Tuning a minibinder against a gammaproteobacterial cupin

Target, a cupin from Gammaproteobacteria: MKEADWLLFQLDDLVSSVDRNGVAFKEFLRTPSLSCSVYHLPAGSKDMASAHEEDELYLVLEGRAQLRVGDSVRLVEKGTLMYVHAACSHAFFDIEEDLTVLAFFGAPVRAHLQRG

Starting minibinder, 73 residues: SEEEREKKLAKKIRKVFKKALKDGIVTDKENKKVQKLLKKNGYNASPESVFATYRAMAAGEDLPEIIRENFKN

Co-folded model of the target and the binder:
């Protein structure tokens, strides 16, 4: 039960798999319950406001930027791991150094935002 | 109608994402094209809003519901 049951990835390979000269995204894993992508946002990119229908974990692999979530602002840099609840608005801004982020998305949580 | 316009928009975006939906790669050029389509139709567009649209389409949806809440000004 070889590669269908499990996969290995190396961070250096994932980072090198995106075109680093512009905004780039590569989804490298998709299952019914999970998707994973590498994001690259060049320094000086405009405010990157986002919200999504999935719970998300971000891991910053390189770069330096600010993260806004509601009224809170936090510096994010290499090694920052953050969780964002589905439909929660957030924004990366003041991207000082090229930002490369590993992103993990759960299944969409539309109906589950209501109390069950 | 607005629903017909959104369906037409989704078709245009899927056409831009045709290769991306097969190999998982959204290029800078494709991102810019989709941002333009979103802006033209009254939505607030960003690189991440384009990727959220990609994920919705990869999951078999059209435009994600969240796009109306976060991508419109």
């Amino acid at each position: 039960m070889k590669e269908a049951d499990w996969l290995l990835f190396q961070l250096d390979d994932l980072v090198s798999s995106v075109d680093r000269n512009g905004v780039a995204f590569k989804e490298f894993l998709r299952t019914p319950s999970l998707s994973c992508s590498v994001y690259h946002l060049p320094a000086g990119s405009k405010d990157m406001a986002s919200a999504h229908e999935e719970d998300e974990l971000y891991l910053v692999l390189e770069g330096r930027a600010q993260l806004r979530v509601g009224d809170s602002v936090r510096l994010v840099e290499k090694g920052t791991l953050m969780y964002v609840h589905a439909a929660c608005s957030h924004a990366f801004f003041d991207i000082e150094e090229d930002l490369t982020v590993l992103a993990f998305f759960g299944a969409p949580v539309r109906a589950h935002l209501q109390r069950g | 109608s607005e629903e017909e316009r959104e369906k037409k928009l989704a078709k245009k975006i899927r056409k831009v994402f045709k290769k991306a939906l097969k190999d998982g790669i959204v290029t800078d050029k494709e991102n810019k094209k989709v941002q333009k389509l979103l802006k033209k139709n009254g939505y607030n567009a960003s690189p991440e809003s384009v990727f959220a649209t990609y994920r919705a389409m990869a999951a078999g949806e059209d435009l994600p519901e969240i796009i109306r809440e976060n991508f419109k000004n």

The target site combined strands carrying F25, K26, E27, Y39, Y58, H90 and F105 with loops around D19 to V23 and D47 to E54. Binder loop residues G24 and V26 paired backbone to backbone with target E27 and F25. The binder's second helix began beside target G22, its third lay across the aromatic side chains, and its fourth met target A51 to E53.

Nothing was measured in a lab: all structures were computed, and each effect was judged from the predicted interface.

1. With I25T+S49N, predicted binding improved over the start. Binder I25 had rested against target K26, whereas threonine hydrogen-bonded to it, and binder D23 gained a backbone hydrogen bond to the same lysine. Position 49, in the binder's third helix, went from no lasting contact to grazing target S50 and A51. A polar neighbour plausibly suited the lysine, though neither edit was tested alone. This candidate became the working design.

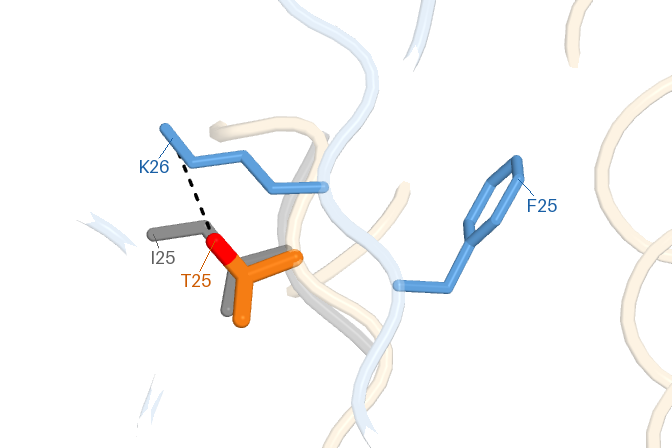
I25T beside target F25 and K26, with the old side chain in gray, the new one in orange and target residues in blue. Throughout, dashed lines are the polar contacts of just the one model drawn; a bond that most other predictions lack is treated as absent in the text.

2. D28H was predicted to be beneficial. In the binder's second helix, aspartate had touched target G22 and V23. Histidine lay against target D19, N21 and G22 and hydrogen-bonded to D19. Trading a negative charge for a hydrogen-bond donor probably suited this acidic neighbour, and the edit was kept.

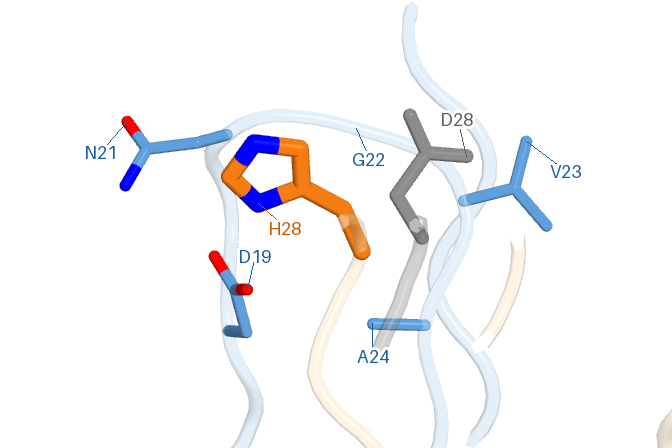
D28H beside target D19, N21, G22 and V23.

3. G24H ranked far worse than the working design. The binder loop kept its backbone bond to target E27 and added side-chain contact there, while binder H28 stopped resting on target D19. These small changes hardly explained the drop; the loop may have needed glycine's backbone freedom.

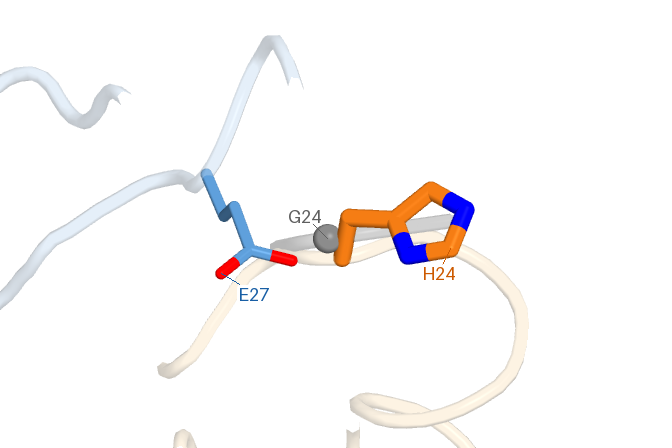
G24H next to target E27.

4. H28E reduced predicted binding. Glutamate touched only target G22, giving up histidine's hydrogen bonds to target D19. Like the original aspartate, it placed an acid near an acid, a likely reason that histidine fared better than both.

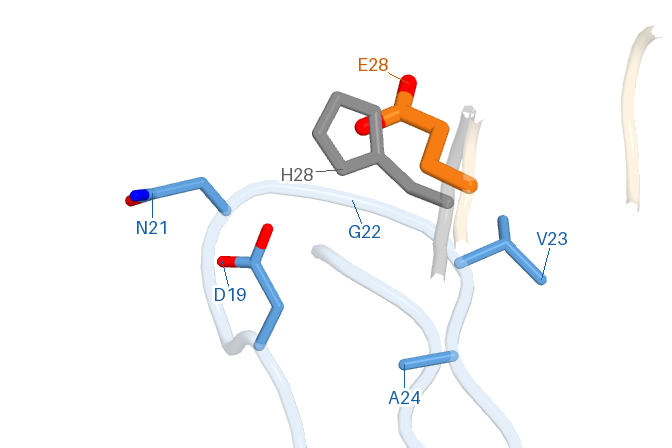
H28E beside target D19, N21 and G22.

5. The V26I candidate was expected to be a much weaker binder. Isoleucine preserved valine's backbone pairing and packing with target F25, but binder H28 lost a hydrogen bond and packing with target D19. One extra methylene may have shifted the loop and the helix after it, although the contacts left the size of the effect unexplained.

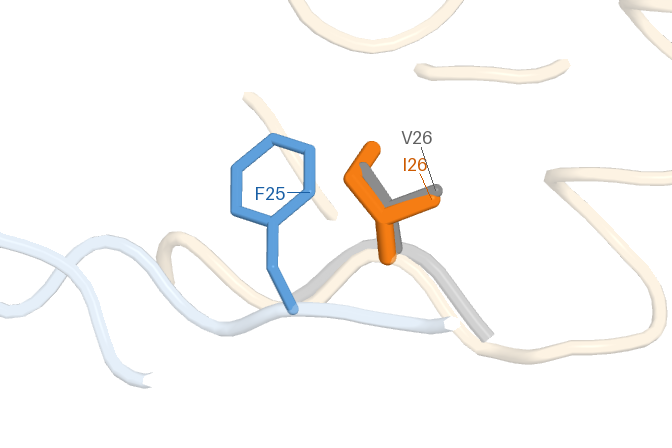
V26I against target F25.

6. P47F+I66Y ranked worse. In the binder's third helix, phenylalanine extended proline's contact with target V23 to Y39 and L41. In the fourth, tyrosine lost isoleucine's hold on target A51 and E53, and binder E65 lost its backbone bond to that glutamate. Those losses may have outweighed the added packing.

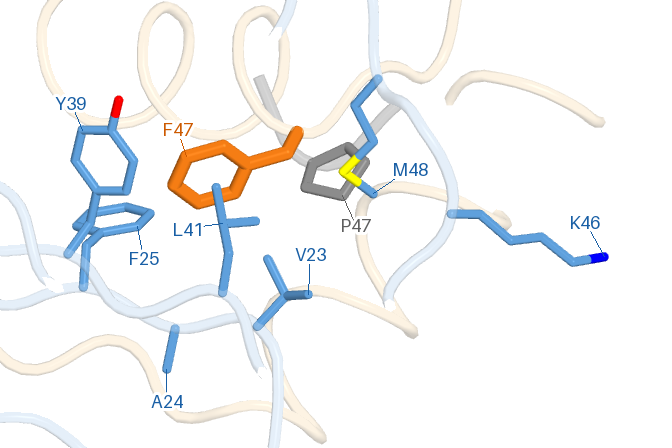
P47F among target V23, Y39 and L41.

7. The modelled interface improved with P47A+F51M. Alanine left target V23 for Y39 and formed a backbone hydrogen bond with target D47. Methionine kept phenylalanine's contacts with target F25, Y39 and F105, though not S37. Binder E48 also gained hydrogen bonds to target Y58 and H90. A smaller residue and a more flexible one perhaps let the third helix settle closer, but their shares could not be separated. Both joined the working design.

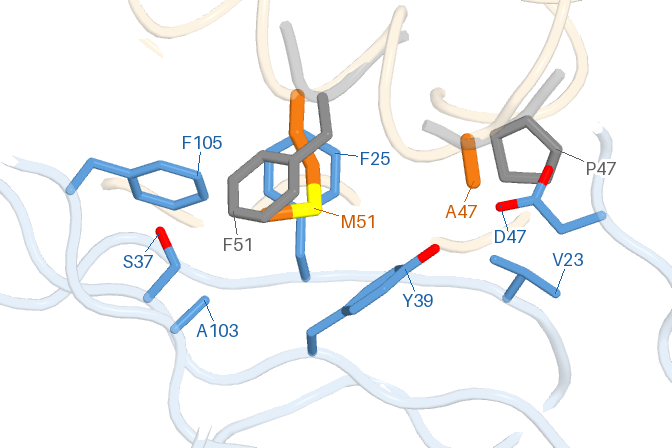
P47A and F51M with target F25, Y39, D47 and F105.

8. R55L+A58Q was predicted to be strongly deleterious. Leucine, in the binder's third helix, still touched target F105 but could not replace arginine's salt bridge to target E54 or its hydrogen bond to target H52. Glutamine kept alanine's contact with target R30 and added a bond to target E27. Losing the charge pair was a plausible cause, though not an isolated one.

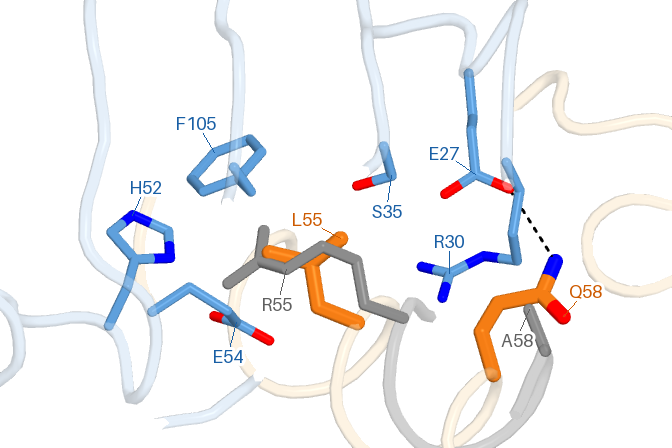
R55L and A58Q with target E27, R30, H52, E54 and F105.

9. Predicted binding was reduced by H28E+E48L. Binder position 28 again lost its bonds to target D19. Leucine lay along target Y39 and M48 to S50, without the hydrogen bonds that binder E48 had made to target H52, Y58 and H90. Since H28E was unfavorable alone, leucine's own cost remained uncertain.

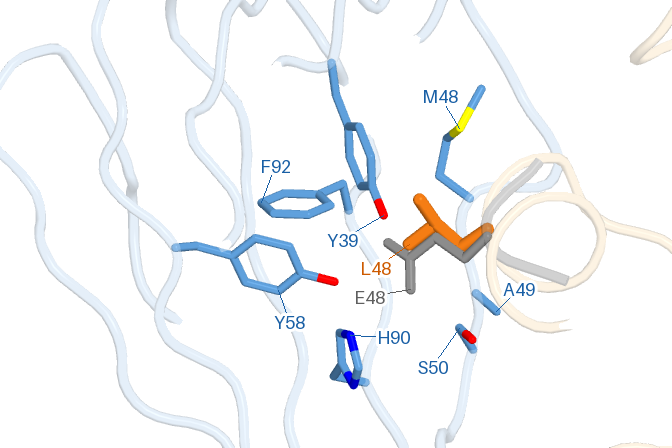
E48L near target Y39, M48, S50, Y58 and H90.

10. With G24N+A47R, the modelled interface deteriorated sharply. Asparagine kept glycine's backbone bond and added contact with target E27, as histidine had. Arginine retained alanine's contacts and gained others, including a salt bridge to target D47 and a hydrogen bond to target Y58. More contacts did not make a better candidate, possibly because the binder's glycine was gone.

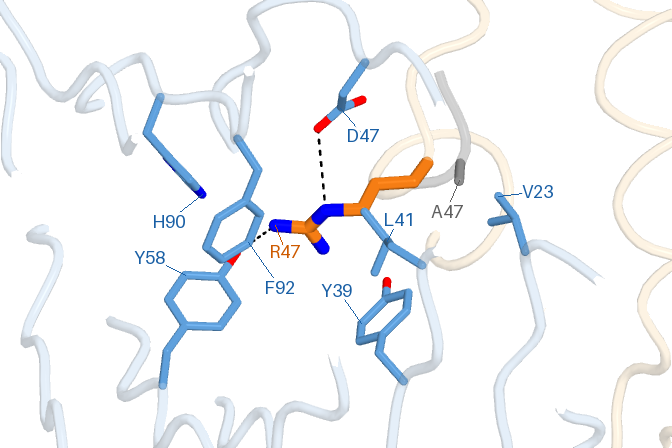
A47R among target Y39, L41, D47, Y58 and F92.

11. G24K greatly reduced predicted binding. Lysine kept the backbone pairing and leaned on target E27 without forming a salt bridge, while binder H28 again lost packing with target D19. Such similar results from different side chains suggested a need for glycine itself.

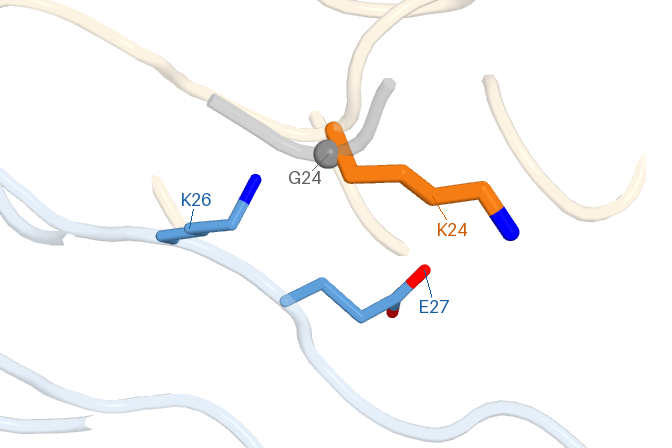
G24K beside target K26 and E27.

12. H28E+A47D ranked far worse. Binder E28 exchanged histidine's bonds to target D19 for bonds to the backbone of target V23. The new aspartate lost alanine's contact with target Y39 and sat close to the target's own D47. Repulsion between these acids could explain why the pair fared worse than H28E alone.

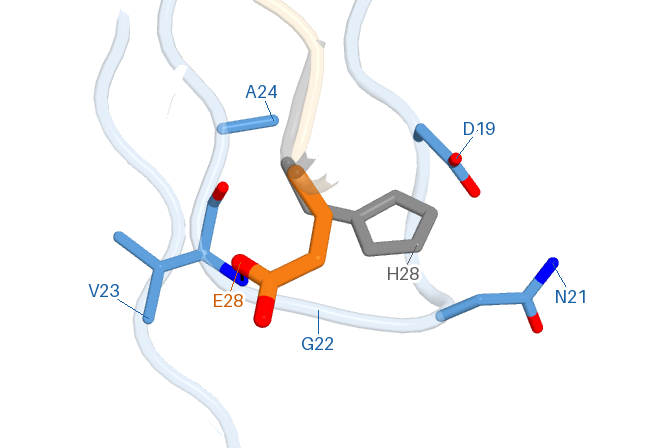
H28E with target D19, G22 and V23.

13. V26R+N44L was expected to give a far weaker binder. In the binder's loops, V26 had paired with target F25, and N44 had touched target M48 and bonded to the backbone of target A49. The candidate could not be placed reliably, so its new contacts were unknown. The earlier V26I result made the bulky arginine a reasonable suspect.

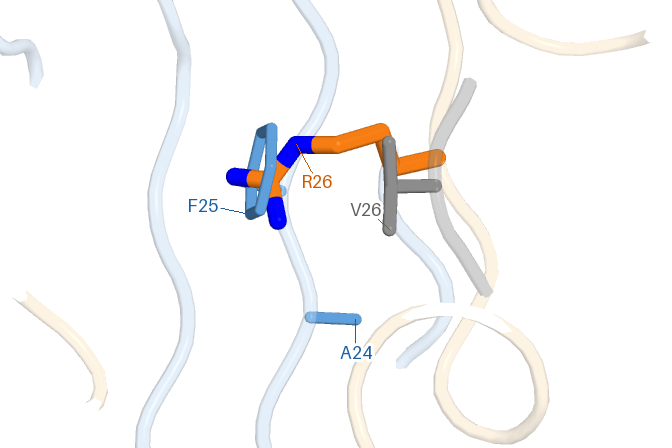
V26R near target A24 and F25, with the candidate overlaid on the working design's pose.

14. E48A was predicted to be deleterious. Alanine touched only target M48, losing glutamate's hydrogen bonds to target H52, Y58 and H90. Neighbouring binder A47 also lost its contacts with target Y39 and D47. This single edit suggested that the carboxylate anchored the third helix among those polar side chains.

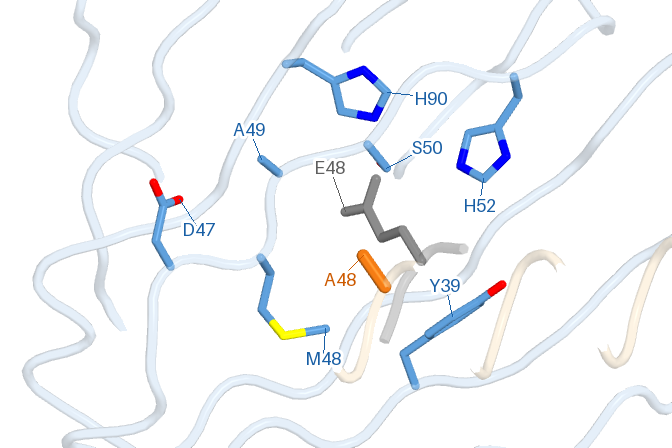
E48A near target Y39, M48, H52 and H90.

15. Predicted binding fell steeply with A47K+E65K. Binder A47 had sat against target Y39 and bonded to target D47, while binder E65, in the fourth helix, had made a backbone bond with target E53. No trustworthy arrangement emerged for this candidate, so neither lysine could be singled out.

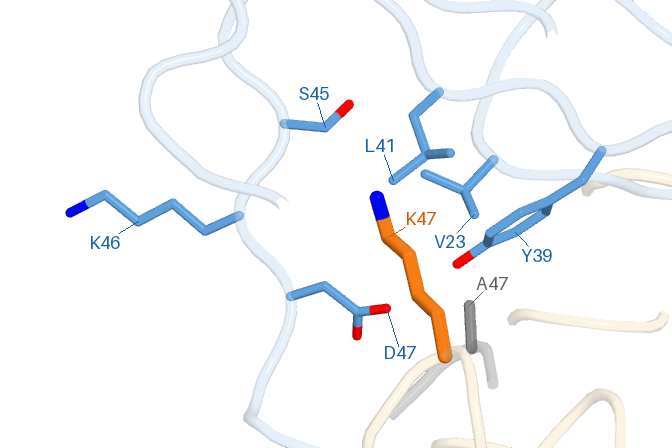
A47K near target Y39, K46 and D47, superimposed on the working design's pose.

16. The modelled interface deteriorated with M51K+P64L. Lysine kept methionine's contacts with target F25 and Y39 but lost F105, and binder E48 lost its bond to target H90. Binder P64, in a loop, had only brushed target E53; leucine made no lasting contact, and binder E65's backbone bond disappeared. A charge among aromatic rings may have been costly, as may the loss of proline's rigidity.

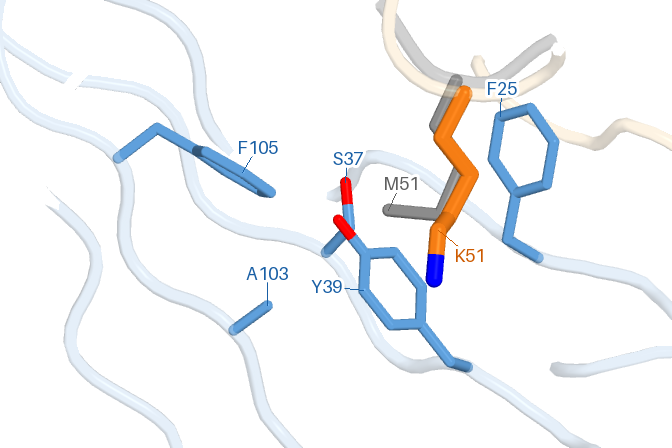
M51K among target F25, Y39 and F105.

17. E48L+M51R ranked worse. Arginine retained methionine's aromatic contacts and added a salt bridge to target E56 and a hydrogen bond to target Y58. Leucine met target Y39 and S50 but lacked glutamate's polar network, and binder R55 came close to the like-charged target R30. The new bonds apparently did not offset these changes.

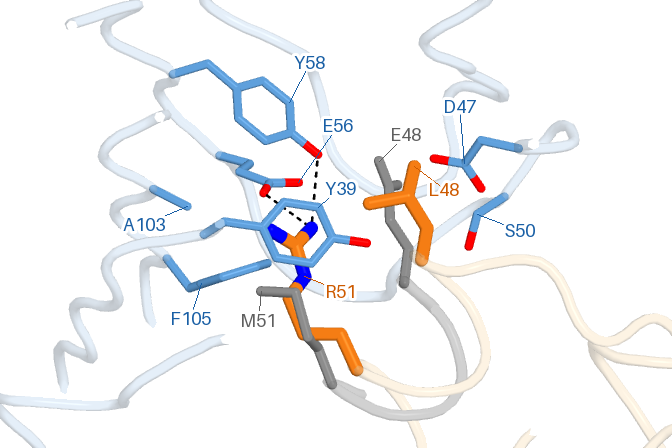
E48L and M51R with target Y39, S50, E56, Y58 and F105.

The best design overall was candidate 7, carrying I25T+D28H+P47A+S49N+F51M. It ranked far better than the start, and its interface was predicted with moderate confidence.

Final sequence: SEEEREKKLAKKIRKVFKKALKDGTVTHKENKKVQKLLKKNGYNASAENVMATYRAMAAGEDLPEIIRENFKN

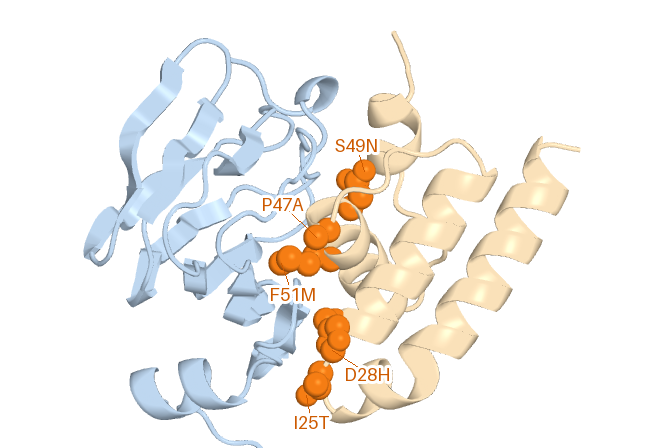
The whole final complex, with the target in pale blue, the binder in pale orange and side chains that differ from the start as orange spheres.

The predictions favored a binder loop paired with the backbone of target F25 and E27, with glycine at binder position 24 and valine at 26. Every candidate that enlarged either fared much worse. They also favored histidine over an acid at binder position 28, facing target D19, and glutamate at binder position 48, bonding to target H52, Y58 and H90.

Less directly, paired edits supported a polar binder T25 beside target K26, a small binder A47 against target Y39, and a flexible, nonpolar binder M51 on target F25, Y39 and F105. They also favored keeping binder R55 for its salt bridge to target E54, and binder I66 against target A51 to E53. The changes to avoid were extra bulk at binder positions 24 and 26, acids near target D19 or D47, and new contacts gained at the expense of the polar anchors.